The target was a helix-turn-helix domain-containing protein from Bradyrhizobium.

Target sequence: MGRRFASLGLDEVERAELTSLASRRSTAQALALRARIILACAVGEQSKVVATRLGIDPDTVGKWRRRFAEHRLGGLWEPRSGTPRCETGTRPS

Starting antibody Fv, with heavy (HC) and light (LC) chains each numbered sequentially: VH: EVQLVESGGGLVKPGGSLKLSCAASGFTFSNSGMSWVRQTPEKRLELVAHIYNSGSTTYYPDTVKGRFTISRDNAKNTLYLQMSSLKSEDTAMYYCTRLGLLSQIVFYWGQGTTLTVSS VL: DIVMTQSHKFMSTSVGDRVSITCKASQDVDFLVAWYQQRPGQSPKLLIYSADKRFTGVPDRFTGSGSGTDFTFTISSVQAEDLAVYYCQQGFISSSTFGGGTKLEIK

Structure prediction before any mutation:
């Protein structure tokens, strides 16, 4: 199907925080990658194109796109029991 | 366009109470952290309180803990600050602010509402 | 608490000059520092977040740098409308704190 996924529709605070995570060397590499995935998806890039450019599995791109659509910035962490989740105002790295 | 409009400021005697409100628009309020920041007559900026997007977690500095209560109504897109046991040092311009979810950085400020505590 | 110190309360400059304002944190705050502009009679406005990122709509003459404890805010070519008080802020911990402000005066 030649469908395009709807834009994730980042507001400027979400964009600023994702940009910060993706750009800082002190950010854990997994979080930086997830931020890059979301930023790319927000401009309308197809998951396959994003996956190729970032050198990762398209299913991984799809996973983080869906988590962000559902949970927004809170979806950037793995859904593991016992792992603390950042809610607001706390640096995640 | 993000808008944060405070109301409820005024003149209160020491020991009194007052409740501030902030009407928010132009963003998804229920997905955002919020805070109150005050500016003293000496122009210093101080965090007064912040509240997580769900309302489940709050923070207060020691200067106001036990006297001030931040709350939110996500259905009405409104932030509140209930203040009690007011002191002259609480005199300030009070700003409603929108915080980041991943940091305590203030991204947007309201126009402010003035509280004066004077006998 | 983490103290944010702006060593200069006042700075005087001329249109077209380059000016830098410093902010020092009493503890490591990583990159989580913001810079705000407050023009006379106005609310503060975010210019720089996460030490060196310009927020949306902010002109590129405003820049920031630093990490850890030492941070710098720079206006590369001062404009008349840049008359304001500039504040730094650490957003690293829940007890976020602001610098005392630096008032930029234009000759």
């Amino acid at each position: 199907m030649g469908r395009r996924f709807a834009s994730l529709g980042l507001d400027e605070v979400e964009r600023a925080e994702l940009t910060s995570l993706a750009s800082r060397r002190s950010t854990a590499q997994a979080l930086a990658l997830r931020a890059r995935i979301i930023l790319a998806c927000a401009v309308g890039e197809q998951s396959k194109v994003v996956a190729t450019r970032l050198g990762i599995d398209p299913d991984t791109v799809g996973k983080w796109r869906r988590r962000f659509a559902e949970h927004r910035l809170g979806g950037l962490w793995e859904p593991r029991s016992g792992t603390p989740r950042c809610e607001t105002g706390t640096r995640p790295s | 366009e993000v808008q944060l409009v405070e109301s409820g400021g005024g003149l209160v005697k020491p020991g009194g109470s007052l409740k501030l409100s902030c009407a928010a628009s132009g963003f998804t309020f229920s997905n955002s952290g919020m805070s109150w920041v005050r500016q003293t007559p000496e122009k210093r900026l101080e965090l007064v309180a912040h509240i997580y997007n769900s309302g489940s977690t709050t923070y207060y500095p020691d200067t106001v803990k036990g006297r001030f209560t931040i709350s939110r109504d996500n259905a009405k897109n409104t932030l509140y600050l209930q203040m009690s046991s007011l002191k002259s040092e609480d005199t300030a311009m009070y700003y409603c602010t929108r915080l980041g979810l991943l940091s305590q950085i203030v991204f947007y400020w309201g126009q402010g509402t003035t509280l004066t505590v004077s006998s | 608490d983490i103290v944010m110190t702006q060593s200069h309360k006042f700075m005087s400059t001329s249109v077209g000059d380059r000016v830098s304002i410093t902010c020092k944190a009493s503890q490591d705050v990583d990159f989580l520092v913001a810079w705000y502009q407050q023009r006379p009679g106005q609310s503060p406005k975010l210019l720089i977040y996460s030490a060196d990122k310009r927020f949306t709509g902010v002109p590129d003459r405003f820049t920031g740098s630093g990490s850890g404890t030492d941070f710098t805010f720079t206006i590369s070519s001062v404009q008349a409308e840049d008359l304001a008080v500039y504040y730094c802020q650490q957003g690293f911990i829940s007890s976020s704190t602001f610098g005392g402000g630096t008032k930029l005066e234009i000759k």

All structures and binding changes were computed, and none was measured in the laboratory.

## Round 1

The HC Gln104→Arg + HC Phe107→Tyr + LC Asp30→Tyr variant was compared with the starting design, the first parent, and its predicted binding was far inferior. In the parent, HC Phe107 lay against target Val13, Ala16 and Glu17, LC Asp30 hydrogen-bonded to target Ser26, and HC Gln104 grazed target Thr90. The variant could not be placed reliably, so the loss could not be traced to one replacement.

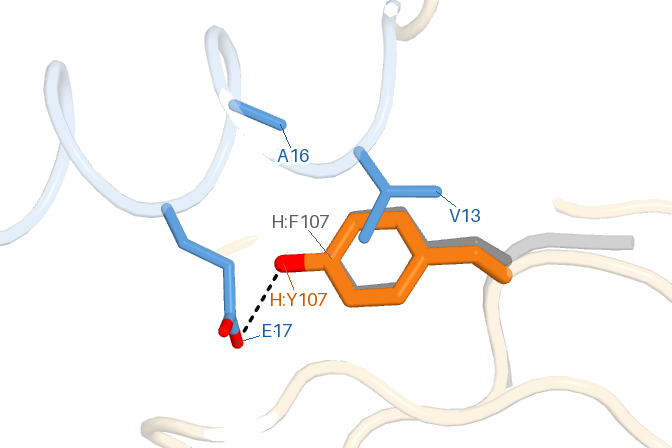
HC Phe107→Tyr beside target Val13, Ala16 and Glu17, with the old side chain gray, the new one orange and target residues blue. The close-ups each come from a single predicted structure, whose polar contacts are dashed; only those that persist from model to model count as bonds in the text.

## Round 2

The binder with HC Tyr52→Asn + HC Leu101→Phe + HC Gln104→Asn was predicted to bind more avidly than the parent. In CDR-H3, Phe101 kept the backbone hydrogen bond to target Glu17 and the contact with Leu73, and also reached target Val13, Glu14 and Thr88. HC Asn104 hydrogen-bonded to the backbone of target Gly89, while HC Asn52 gave up most of the tyrosine's contact with target Glu87. The broader ring at HC 101 may have helped, but its effect was not isolated. This variant became the parent.

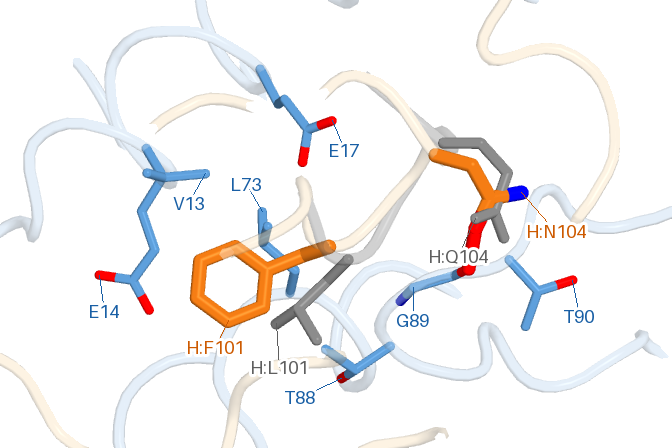
HC Leu101→Phe + HC Gln104→Asn with target Val13, Glu17, Leu73, Thr88 and Gly89.

## Round 3

With HC Ser103→His, the predicted hold on the target tightened. The serine had hydrogen-bonded to target Glu17 through both backbone and side chain, whereas the histidine only brushed target Glu17 and Arg91. Nearby, HC Phe101 moved from target Val13 and Glu14 toward Gly74 and Glu87. These contacts did not clearly explain the gain, and the replacement was carried forward.

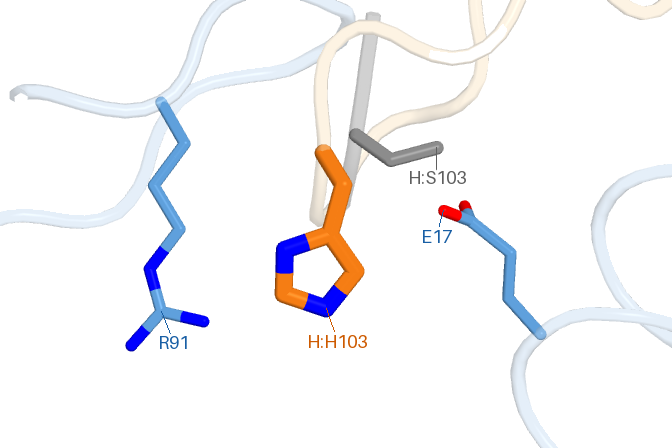
HC Ser103→His with target Glu17 and Arg91.

## Round 4

Against the parent, the HC Asn53→Asp + HC Phe101→Leu + HC Asn104→Tyr + LC Asp52→Ser variant showed far inferior predicted binding. HC Asp53 gained a salt bridge to target Arg85 and hydrogen bonds to Thr88, but sat near the like charge of Glu87. HC Tyr104 rested on target Arg91. HC Leu101 kept target Leu73 but lost Gly74, Cys86 and Glu87, and LC Ser52 lost the aspartate's salt bridge to target Arg24. Repulsion and the lost interactions may have outweighed the additions.

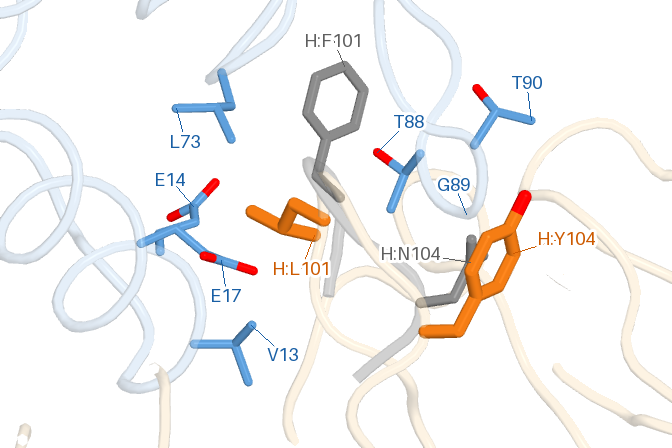
HC Phe101→Leu + HC Asn104→Tyr with target Val13, Glu17, Leu73 and Thr88.

## Round 5

The binder with HC Gly33→Trp + HC Asn53→Ser + LC Ile93→Ser was expected to bind about as avidly as the parent, which was retained. The pose shifted, with HC Trp33 lying against target Arg85 and the backbones of HC Gly100, Phe101 and His103 hydrogen-bonding to that arginine. LC Ser93 lost the isoleucine's contact with target Ser93, and HC 53 had no stable partner before or after. The new bonds brought no net benefit.

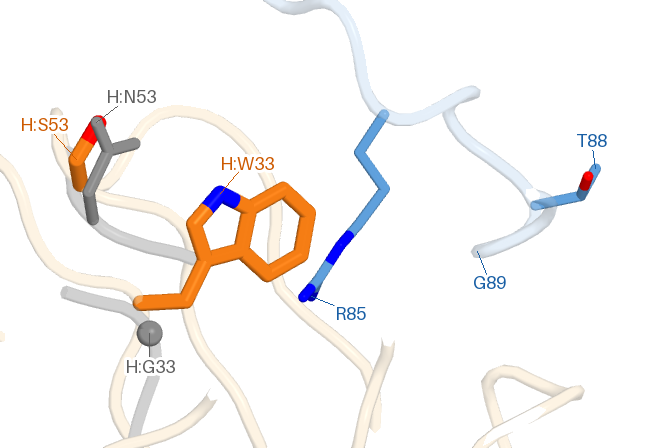
HC Gly33→Trp + HC Asn53→Ser with target Arg85, Thr88 and Gly89.

## Round 6

With HC Gly100→His, the predicted hold loosened sharply. The glycine had lightly touched target Val13, Glu17 and Thr88, and the variant yielded no dependable structure of the complex. There may have been no room for a ring, or CDR-H3 may have needed a backbone conformation that glycine adopts most easily.

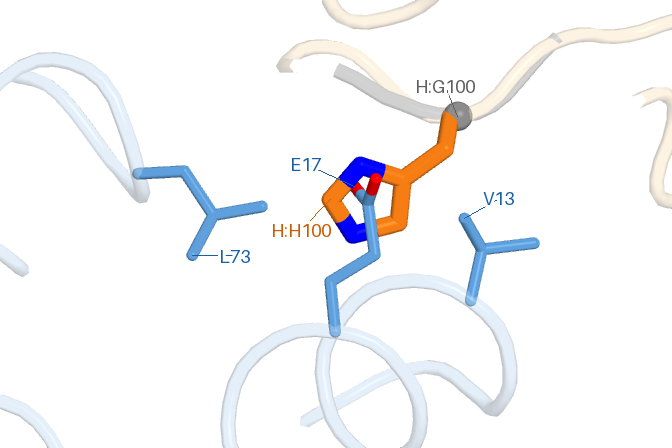
HC Gly100→His, laid onto the parent's pose, with target Val13, Glu17 and Leu73.

## Round 7

The HC Asn52→Arg + HC Phe101→Leu + HC His103→Ser + HC Phe107→Tyr variant was far inferior to the parent in predicted binding. HC Arg52 reached target Glu87 and the Thr88 backbone, and HC Ser103 and Tyr107 both hydrogen-bonded to target Glu17. However, the packing of HC Leu101 shrank to target Leu73 alone, and LC Tyr49 and Phe55 lost interactions with target Ala16. Added polar bonds apparently did not offset poorer packing. The variant also undid the gain made at HC 103 in round 3.

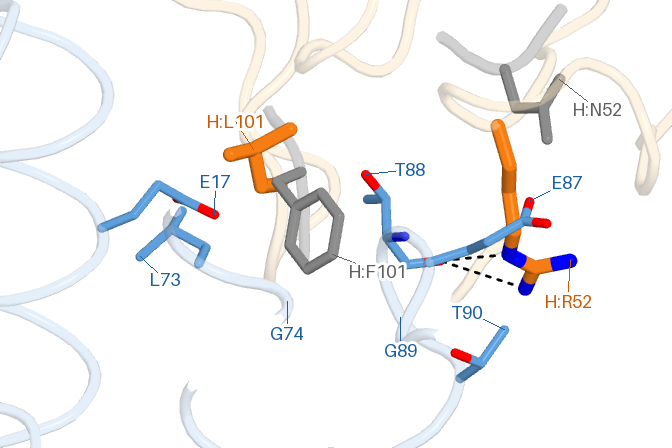
HC Phe101→Leu + HC Asn52→Arg with target Glu17, Leu73, Glu87 and Thr88.

## Round 8

The binder with HC Leu99→Ser was predicted to bind less avidly than the parent. The leucine had only grazed target Val13, and the serine had no lasting contact. The pose shifted: LC Asp30 gained a salt bridge to target Arg25, but HC Leu102 lost packing on target Glu17 and LC Tyr49 lost its bond to the target Ala16 backbone. The leucine may therefore have served mainly to support CDR-H3.

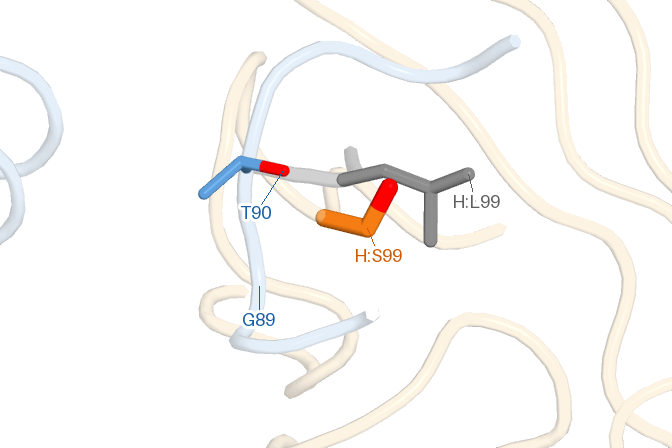
HC Leu99→Ser with target Gly89 and Thr90.

## Round 9

With HC Asn53→Ser alone, the predicted hold was essentially unchanged. The asparagine in CDR-H2 had no stable partner, whereas the serine hydrogen-bonded to target Glu87 through backbone and side chain. Exposed hydrogen bonds often just replace bonds to water, which could explain the lack of benefit. The parent was retained.

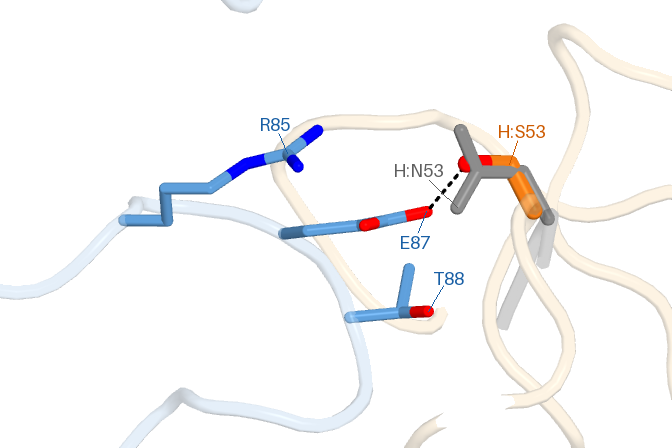
HC Asn53→Ser with target Arg85, Glu87 and Thr88.

## Round 10

Set against the parent, the HC Ser54→Asp + HC Leu102→Arg + LC Phe92→Lys + LC Ser94→Glu variant showed superior predicted binding. HC Arg102 kept the leucine's contact with target Trp77 but lost those with Glu17 and Leu21. The other three new residues made no persistent target contact. In the shifted pose, HC Phe101 and His103 both packed against target Glu17, and His103 hydrogen-bonded to it. This reseating may have helped, as arginine can pair favorably with a tryptophan ring, but no replacement could be credited alone. All four were carried forward.

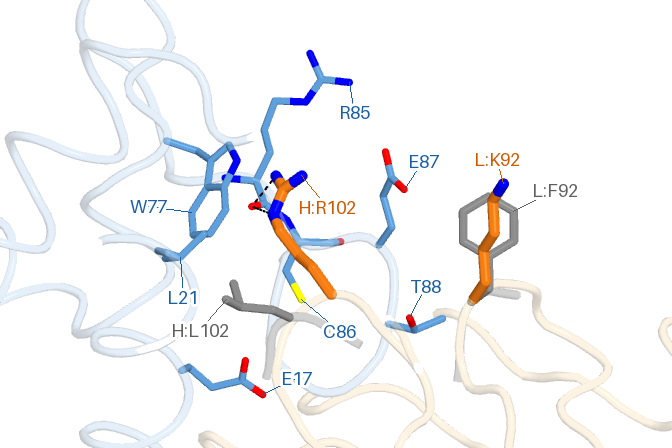
HC Leu102→Arg + LC Phe92→Lys with target Glu17, Leu21 and Trp77.

## Round 11

The binder with HC Phe107→Leu was expected to bind far less avidly than the parent. The phenylalanine had covered target Val13, Ala16 and Glu17 along one helical face, and no reliable pose emerged without it. Because leucine is also hydrophobic, the ring's size and flat shape probably mattered.

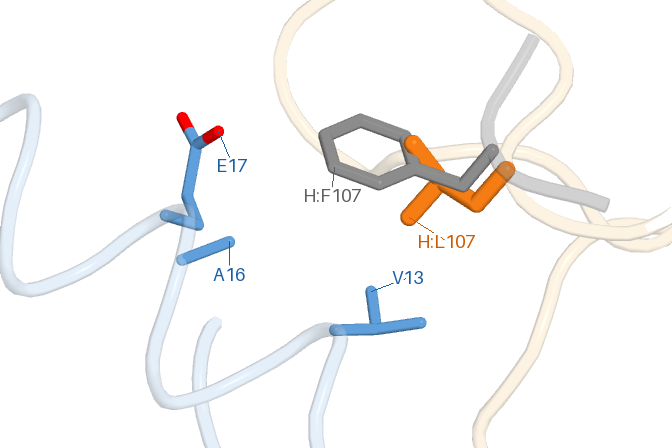
HC Phe107→Leu with target Val13, Ala16 and Glu17.

## Round 12

With HC Asn31→Ile + HC Phe101→Ile + HC Arg102→Gly + LC Lys53→Phe, the predicted hold loosened. The pose shifted, and HC Ile31 met target Asp11 and Glu14, a poor match for a nonpolar side chain. HC Ile101 and Gly102 both lost contact with target Trp77. LC Phe53 lay against target Thr19, Ser20 and Ser23, removing a like charge near Arg24 but also the lysine's hydrogen bond to Ser23. LC Ser50 lost its bond to target Ser20. Any of these losses could have contributed.

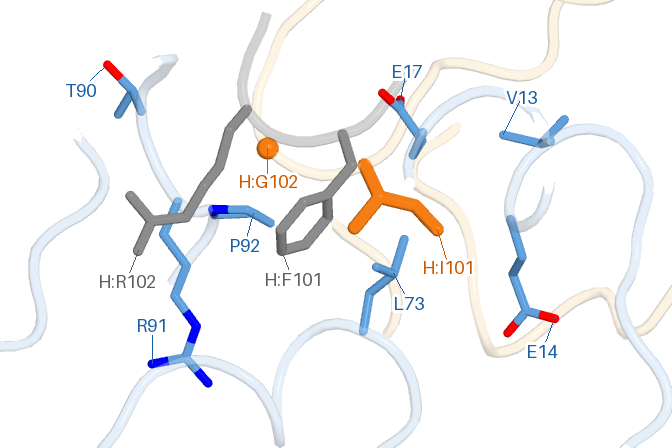
HC Phe101→Ile + HC Arg102→Gly with target Val13, Glu14, Glu17, Leu73 and Thr90.

## Round 13

The LC Ser50→Val variant was indistinguishable from the parent in predicted binding. In CDR-L2, the valine lost the serine's hydrogen bond to target Ser20, kept the backbone bond to target Arg24 and added packing against that arginine. The exchange appeared to balance, and the serine was kept.

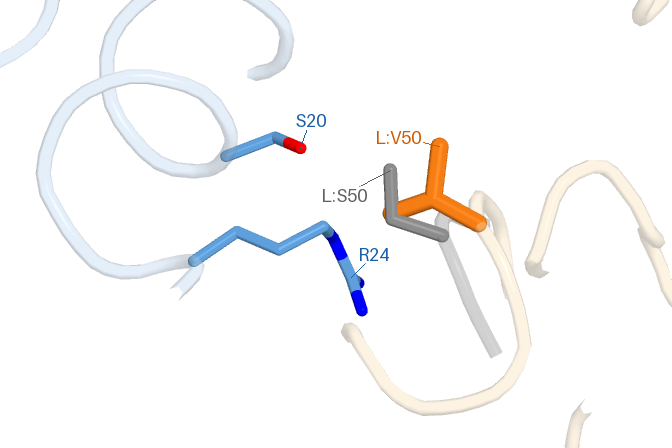
LC Ser50→Val with target Ser20 and Arg24.

## Round 14

The binder with HC Asn53→Phe + HC Phe107→Arg + HC Tyr108→Leu + LC Phe31→Asp was predicted to bind far less avidly than the parent. HC Phe107 and Tyr108 had both covered target Val13, LC Phe31 had lain against target Arg24, and HC Asn53 against target Thr90. The variant's position on the target was uncertain. Losing the ring at HC 107 could have sufficed, as in round 11, though the other replacements may have contributed.

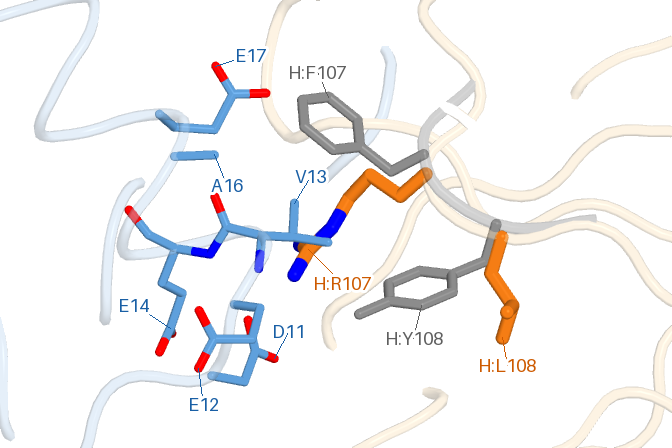
HC Phe107→Arg + HC Tyr108→Leu, laid onto the parent's pose, with target Val13, Ala16 and Glu17.

## Round 15

With HC Gly100→Tyr, the predicted hold loosened greatly. The glycine had sat just within reach of target Val13 and Glu17, and the variant had no well-defined pose. Together with round 6, this suggested that the position could not accommodate a bulky ring.

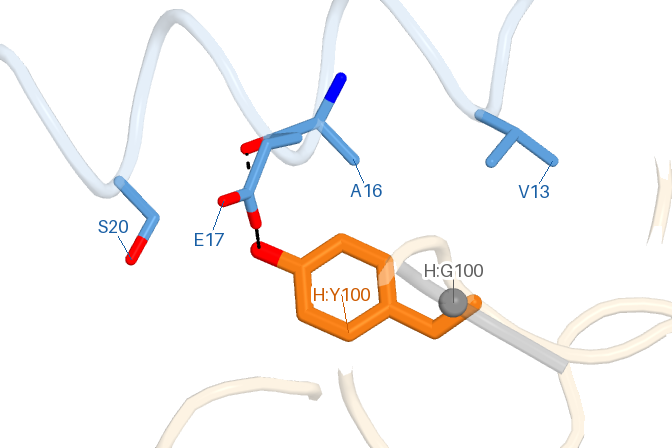
HC Gly100→Tyr with target Val13, Ala16, Glu17 and Ser20.

## Final design

The best design came from round 10. It had a confidently modelled interface and far better predicted binding than the start. It carried HC Tyr52→Asn + Ser54→Asp + Leu101→Phe + Leu102→Arg + Ser103→His + Gln104→Asn, and LC Phe92→Lys + Ser94→Glu.

Final sequence: VH: EVQLVESGGGLVKPGGSLKLSCAASGFTFSNSGMSWVRQTPEKRLELVAHINNDGSTTYYPDTVKGRFTISRDNAKNTLYLQMSSLKSEDTAMYYCTRLGFRHNIVFYWGQGTTLTVSS VL: DIVMTQSHKFMSTSVGDRVSITCKASQDVDFLVAWYQQRPGQSPKLLIYSADKRFTGVPDRFTGSGSGTDFTFTISSVQAEDLAVYYCQQGKIESSTFGGGTKLEIK

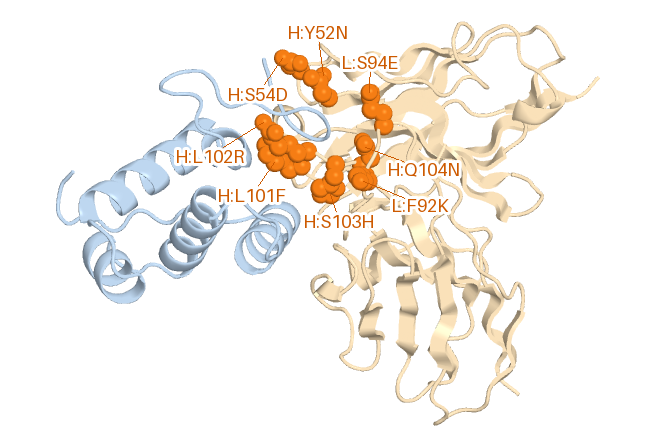
The final complex, with the target pale blue, the binder pale orange and side chains that differ from the start as orange spheres.

## What the predictions favored

The predictions favored aromatic cover of the target helix bearing Val13, Ala16 and Glu17. Phenylalanine at HC 107 had the clearest support, and was flanked by HC Tyr108 on target Val13 and LC Tyr49 and Phe55 on target Ala16. Phenylalanine at HC 101, reaching target Leu73, Gly74 and Trp77, also appeared favored, although it was never tested alone. Histidine was preferred to serine at HC 103 beside target Glu17, and arginine at HC 102 lay against target Trp77.

Complementary polar groups surrounded this core. HC Arg98 paired with target Asp11, LC Asp52 paired with target Arg24, and LC Lys53 hydrogen-bonded to target Ser23. LC 50 accepted either serine or valine.

The predictions argued against placing a ring at HC Gly100, replacing HC Leu99 with serine, or giving up HC Phe107. Extra hydrogen bonds to the target segment from Arg85 to Thr88 did not reliably improve predicted binding.